# Designing a minibinder against a Streptomyces primase/polymerase

Our target is the N-terminal region of a bifunctional DNA primase/polymerase from Streptomyces.

Here is its sequence: MALAQWTNAMEWLAAAATDPRSCKNDWQRGTTGVHLLAAGRFWDVLIVPACLGLHAADILADLPRLEPGPALLDSRRQHIGFFLPPAPSSVWAGHDIRYLTRGGWIATPAPHCRWGDLRWICPPDGSGTLNTPEALELALHQAMHELARTHGIPHHHHAPHHGTVNGAVHGAQAPPPPTAAPHV

And here is the 72-residue minibinder we start from: MEILEYGDIAVIIDKDEKEIITILPKPGKKVTEKEINKVFKEVQKEYPDFPLFGIDKETNEKYKKLLKKLLN

Backbone model:
């Protein structure tokens, strides 16, 4: 039973609504009504093509030390939104992607909506768990590589990559090895 | 491309692709987030087969410029 968990997830999502109590109450009545939620306050959203994003979501779910954050599928337009920490200096570059922060909005169903054209692949957990930008970038890169190998997708489409407007752009690099040196 | 007008708010649709491209204030108009959400619900009722997934700032800046030319 997940009633308390779904209540926490509804409250967490609805916090981004223009009328959070009305949004939460609507979802608590068991509807799956879609609300337009503002990005940029509590989370940002990276929107990618669904083929790539579904594969990346599978990769993230298989990582043993990582809890995947929310991922929302729009099957009508074949895109997935990955919910990320808000980062107004973030830039994401890639084919057919959009990055939603302040001034952006995402059409969002209730967190228990796991069916239909707009549905959660990974629903919010109510604890504020979000995707890690570095992990998501690596998963998208691996997903693009695997799709190119098995499905003949052109390699000139670069995987989405993350940088900042004021910092040096670091390409996808292997994570630094664990060190024996003091790093705390 | 087609422009639907809901008071001070414009909804841009693509009838060929059967989608809502974006929702934004008309040029020179101040519109609250609550008003945007109300229009979103109204257009979903009128065009239930036209999905909207995300509204991004870059797209809205593009269509704001276009609306300035078309609507005065």
């Amino acid at each position: 039973m997940a009633l308390a968990q779904w209540t926490n997830a509804m409250e967490w999502l609805a916090a981004a609504a223009t009328d959070p109590r009305s949004c939460k109450n609507d979802w608590q009545r068991g509807t799956t009504g879609v609300h337009l939620l503002a990005a940029g306050r509590f989370w940002d959203v990276l929107i990618v093509p669904a083929c790539l994003g579904l594969h990346a979501a599978d990769i993230l779910a298989d990582l043993p030390r990582l809890e995947p954050g929310p991922a929302l599928l729009d099957s009508r337009r074949q895109h997935i939104g990955f919910f990320l920490p808000p980062a107004p200096s973030s830039v994401w570059a890639g084919h057919d992607i959009r990055y939603l922060t302040r001034g952006g909005w995402i059409a969002t169903p209730a967190p228990h909506c796991r069916w239909g054209d707009l549905r959660w692949i990974c629903p919010p957990d109510g604890s504020g768990t979000l995707n890690t930008p570095e992990a998501l970038e690596l998963a998208l890169h691996q997903a693009m590589h695997e799709l190119a190998r098995t499905h003949g997708i052109p390699h000139h489409h670069h995987a989405p990559h993350h940088g900042t407007v004021n910092g040096a752009v670091h390409g996808a690099q292997a994570p630094p090895p664990p060190t024996a040196a003091p790093h705390v | 491309m087609e422009i639907l007008e809901y008071g001070d708010i414009a909804v841009i649709i693509d009838k060929d692709e059967k989608e809502i491209i974006t929702i934004l204030p008309k040029p020179g108009k101040k519109v609250t987030e609550k008003e945007i959400n109300k229009v979103f619900k109204e257009v979903q009722k009128e065009y239930p087969d036209f999905p909207l997934f995300g509204i991004d700032k870059e797209t809205n800046e593009k269509y704001k410029k276009l609306l300035k030319k078309l609507l005065n």

Every structure and binding outcome that follows is a computer prediction, not a measurement.

## The binder's first helix

Our first step is N37->I, and this variant is predicted to lose a great deal of affinity. The binder's N37 sits on the first helix and hydrogen bonds to the backbone of the target's L36. An isoleucine side chain has no polar group to make that bond with. It only grazes L36, and the binder shifts on the target, which suggests that the asparagine helps set the helix in place. We keep N37.

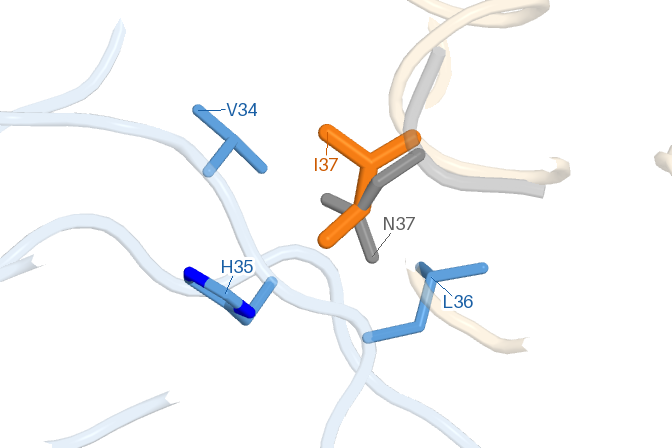
N37->I near target V34, H35 and L36, with the old binder laid onto the new pose, the old side chain in gray, the new one in orange and target residues in blue. In every panel, a dashed line is a polar contact in that particular model; some don't hold up in repeat predictions, and the text doesn't count them.

Now take E33->I, one turn earlier, against the starting design: weaker predicted binding. The binder's E33 rests against the target's W105. Isoleucine keeps that contact and also reaches the target's T18, so the contacts don't explain the loss. Notice that touching more of the target need not make a better design. E33 stays.

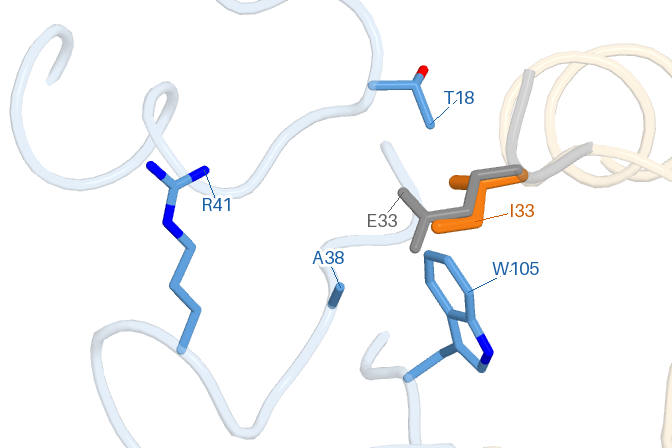
E33->I with target residues T18, A38, R41 and W105.

## The binder's central loop

Next come two replacements together, K18->N and G54->P, and the pair is modelled as a strongly affinity-reducing change. The binder's K18, on its third strand, has no lasting contact with the target. Its G54 lies in the loop between the first two helices, where its backbone hydrogen bonds to the target's R98.

The variant can't be placed on the target with any confidence, so we have no new contacts to read. We can suspect the proline, though. On either side of it, the binder's F53 and I55 normally pair backbone to backbone with the target's A107 and W105, and proline's rigid ring could distort that stretch. This step doesn't separate the two replacements, and we take neither.

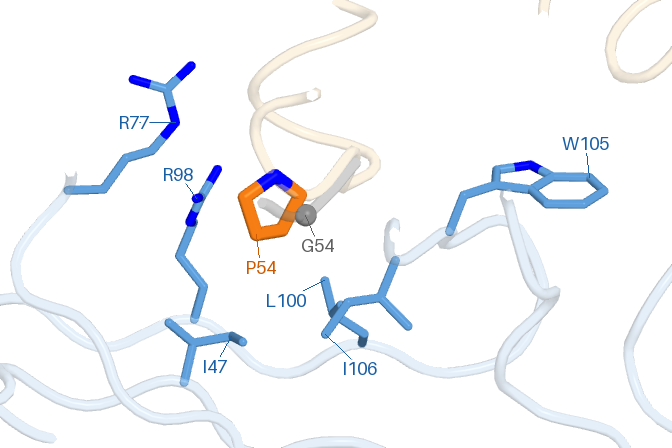
G54->P among target residues I47, R77, R98, L100, W105 and I106.

In the same loop we try L52->R, and this variant is expected to lose much of its affinity. The binder's L52 makes only light contact with the target's L36 and A107. With arginine, no reliable bound arrangement emerges. One plausible reading is that a long, charged side chain is hard to accommodate beside those nonpolar residues. We stay with leucine.

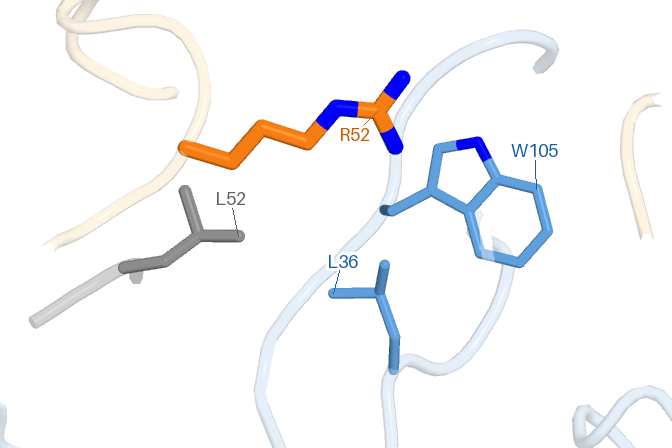
L52->R near target L36 and W105, with the variant laid onto the earlier design's pose.

Then I55->Y, compared with the starting design: far weaker in the prediction. The binder's I55 does two jobs. Its side chain nestles against the target's L36 and W105, and its backbone pairs with that of W105. With tyrosine, the binder's position becomes uncertain. The larger ring may not fit there while the two backbones stay close enough to bond. I55 remains.

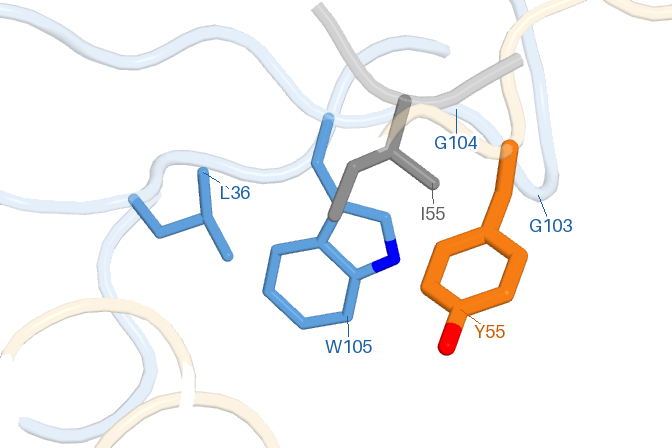
I55->Y, laid onto the earlier design's pose, beside target L36, G103, G104 and W105.

Our next step combines K34->N with G54->I, and it is computed to be an affinity-enhancing change. At binder position 34, on the first helix, old and new residues alike just brush the target's T18. At position 54, glycine offers only its backbone hydrogen bond to the target's R98. Isoleucine trades that bond for packing against the target's I47, R98, L100 and I106, a largely hydrophobic patch that glycine has no side chain to cover.

The surroundings adjust too. The target's R76 now bonds to the backbone of binder E17 and K18 instead of D49, and binder N37 settles against target T18. Binder P51 loses its packing with target R77, and binder F53 with target L72. Covering the patch is the likeliest source of the gain, although neither replacement is tested alone. We carry both forward in the best design so far.

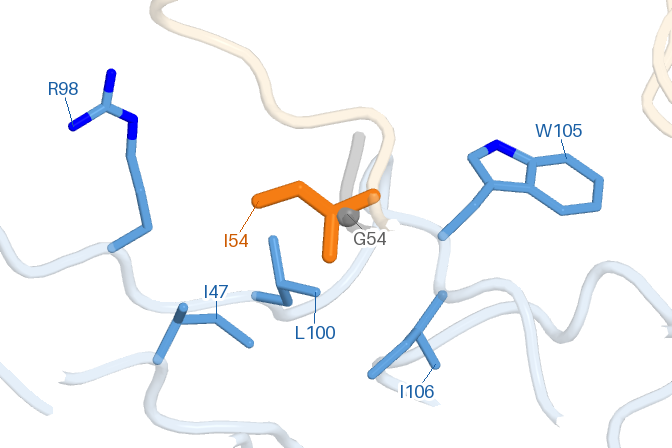
G54->I with target residues I47, R98, L100, W105 and I106.

On that background we make P51->T, and the variant is predicted to gain affinity. The binder's P51 lies against the target's R76, and its backbone hydrogen bonds to the target's R77. Threonine preserves both interactions and adds a side-chain hydrogen bond to R77. The binder's F53 also regains contact with the target's L72. A small hydroxyl-bearing residue is a natural partner for arginine, and the extra bond, perhaps helped by a less constrained backbone, may account for the improvement. T51 joins the best design so far.

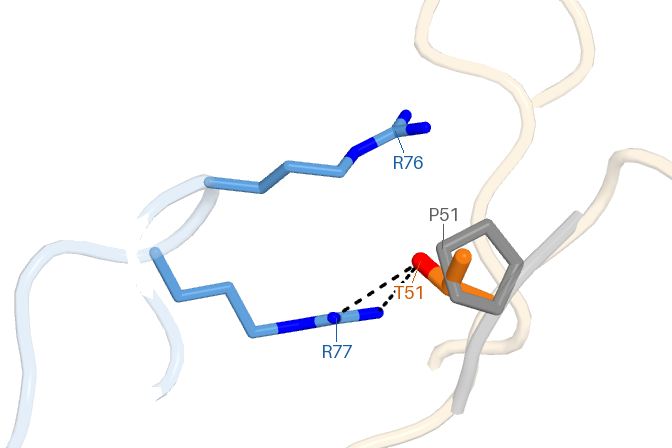
P51->T beside target R76 and R77.

Now E19->K with F53->L, against the best design so far: much weaker modelled binding. The binder's E19, on the third strand, forms a salt bridge with the target's R77. Lysine still touches that arginine, but it loses the bridge and brings like charges together.

Meanwhile, the binder's F53 fills a pocket lined by the target's I47, L72, D74, R77, H79, I106 and L118. Leucine keeps the backbone pairing with target A107, but within that lining it reaches only D74, R77 and I106. Among other shifts, binder N37 loses its bond to target L36. The reversed charge and the underfilled pocket could each be costly, and we can't divide the loss between them. Both replacements are dropped.

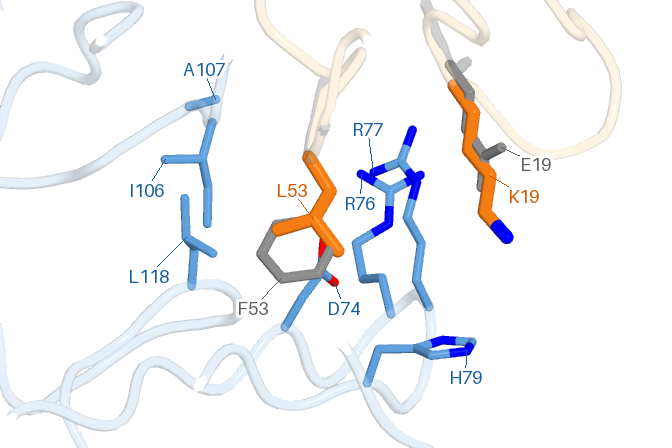
F53->L and E19->K with target D74, R76, R77, H79, I106, A107 and L118.

## Around the target's L36 and W105

Back on the first helix, I36->E with F40->Y is predicted to be an affinity-reducing change. The binder's I36 leans on the target's W105, whereas glutamate finds no stable partner. At binder position 40, tyrosine meets the target's L36 just as phenylalanine does. Elsewhere, binder N37 loses its hydrogen bond to the target backbone, and binder F53 loses target L72. Exchanging a hydrophobic contact for a charge is a reasonable explanation, though the tyrosine's hydroxyl may matter too. We keep I36 and F40.

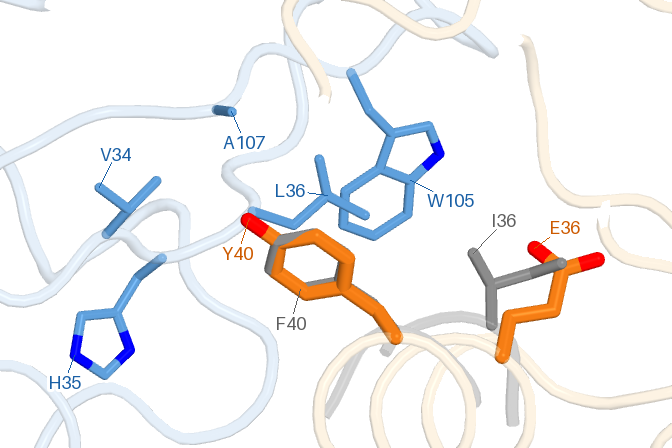
F40->Y and I36->E with target V34, H35, L36, W105 and A107.

The variant with I36->L and L52->I is expected to keep roughly the affinity of the best design so far. Leucine at binder position 36 maintains the contact with the target's W105. In the loop, L52 by now rests on the target's L36, while isoleucine only skims the target's R77 and A107. Binder I55 also loses touch with target L36, and binder N37 moves its hydrogen bond to target T18.

So the interface seems to absorb these swaps between similar hydrophobic residues, and N37 can apparently change partners. With no gain, we leave the design as it is.

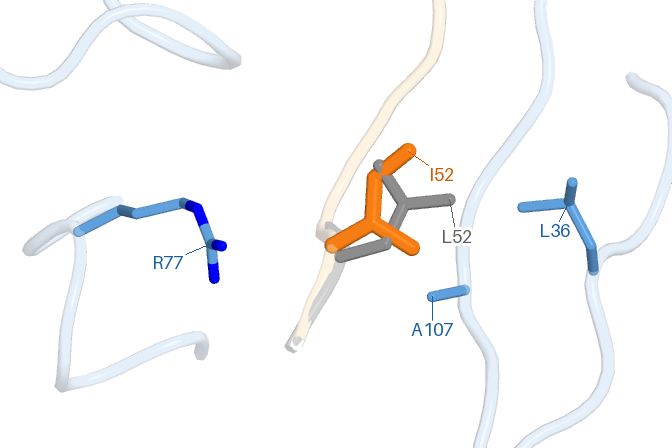
L52->I near target L36, R77 and A107.

## The edges of the interface

On the second helix, we compare E58->W with the best design so far: about equivalent in predicted affinity. The binder's E58 makes a salt bridge to the target's R98, and tryptophan has only a glancing contact there. Binder D56 loses its packing against R98, and binder I55 against target L36. On the first helix, however, E33 and N37 pick up hydrogen bonds to the target's T18 and H35, respectively. Either the gains offset the losses, or this salt bridge contributes little. We retain E58.

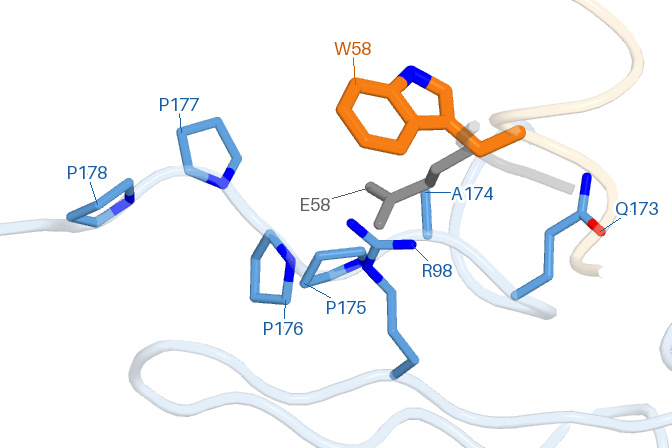
E58->W with target R98 and the target stretch from Q173 to P178.

Next, F40->L with Q44->L, both on the first helix, is computed to reduce affinity sharply. At binder position 40, leucine still contacts the target's L36, as phenylalanine does. At position 44, glutamine's faint contact with the target's V34 disappears. The target's T18 now lies against binder E33 instead of N37.

These modest differences don't explain so large a loss. The aromatic ring may cover the target's L36 better, or support the binder's own fold, but neither replacement is isolated here. We take neither.

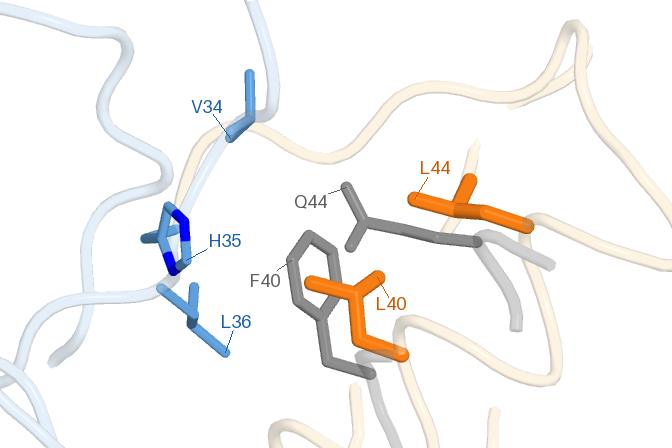
F40->L and Q44->L beside target V34, H35 and L36.

The variant with E17->A and L52->P is predicted to lose affinity by a wide margin. The binder's E17, in the loop before the third strand, bonds through its backbone to the target's R76, which alanine hardly reaches. At binder position 52, proline gives up leucine's contact with the target's L36. It instead meets the target's L118 and makes a backbone hydrogen bond to R77.

Farther off, binder K41 gains a bond to target H35, while binder N37 loses its bond to target L36 and binder F53 loses target L72. Proline may be reshaping the loop right beside F53, though the alanine could share the responsibility. Both are left behind.

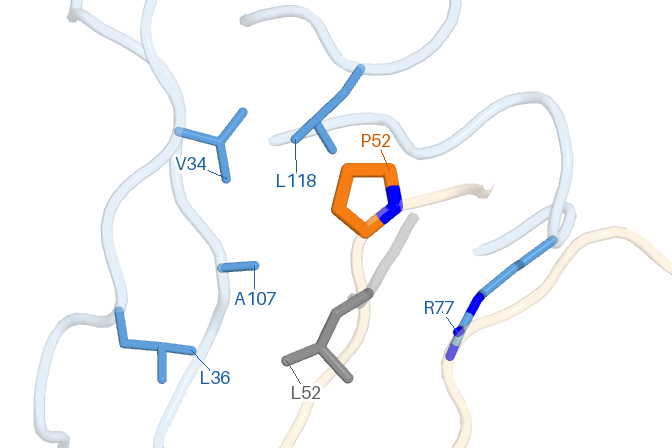
L52->P with target V34, L36, R77, A107 and L118.

Now K18->H versus the best design so far: essentially the same modelled affinity. Lysine and histidine at this third-strand position both make only marginal contact with the target's R76, and the other contacts are unchanged. This side chain probably has little part in the interface. K18 stays.

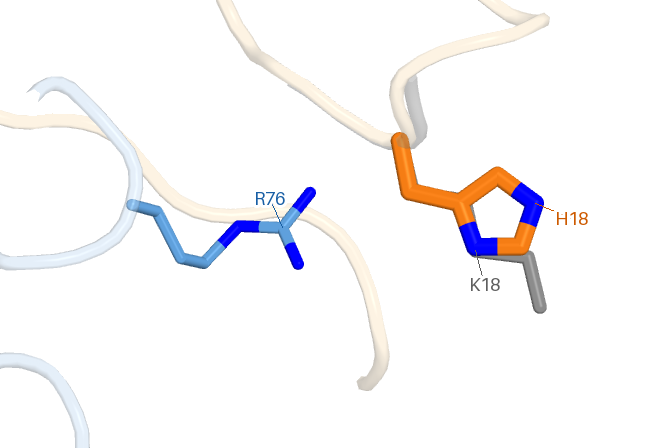
K18->H beside target R76.

With Q44->A, on the first helix, the prediction is an affinity-neutral change. The binder's Q44 just grazes the target's V34, and alanine makes no consistent contact. So the glutamine appears dispensable. Think back to F40->L with Q44->L: this result points suspicion toward the loss of F40, although leucine at position 44 could cause trouble that alanine doesn't. We keep Q44.

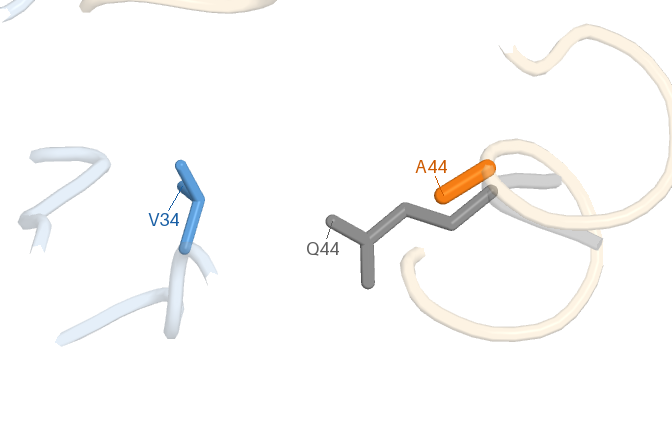
Q44->A near target V34.

## The interface as a whole

The best design overall carries K34->N, P51->T and G54->I. It is predicted to bind far better than the starting design, and its interface is modelled with confidence.

Here is its sequence: MEILEYGDIAVIIDKDEKEIITILPKPGKKVTENEINKVFKEVQKEYPDFTLFIIDKETNEKYKKLLKKLLN

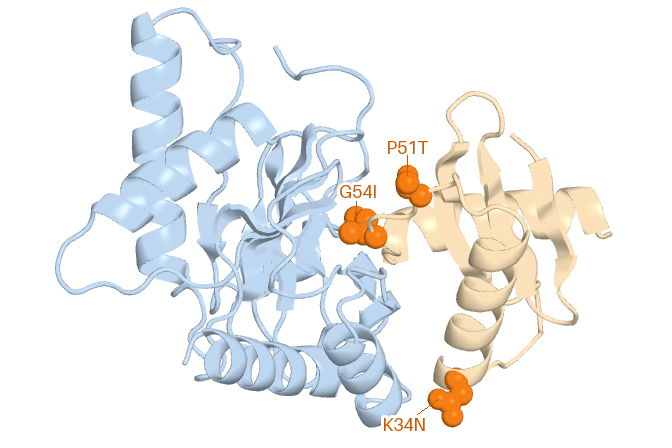
The whole final complex, with the target in pale blue, the binder in pale orange and the side chains from K34->N, P51->T and G54->I as orange spheres.

So what does this target want from a binder? The predictions favor a loop that pairs its backbone with the target's W105 and A107 and presents a run of hydrophobic side chains. On the binder, that means leucine or possibly isoleucine at 52, phenylalanine in the pocket at 53, isoleucine over the nonpolar patch at 54, and isoleucine at 55. Alongside, on the first helix, they favor E33, an aliphatic residue at 36, a hydrogen-bonding asparagine at 37 and probably phenylalanine at 40.

Around that core, they favor polar partners for the target's arginines: binder T51 and E19 for R77, and binder D56 for R98, though D56 itself is never varied. Binder positions 18, 44 and 58 show some latitude.

The predictions argue against isoleucine at binder positions 33 and 37, arginine at 52 and tyrosine at 55. With less certainty, since these replacements come in pairs, they also advise avoiding proline at 52 or 54, a smaller side chain at 40 or 53, a negative charge at 36 and a positive charge at 19.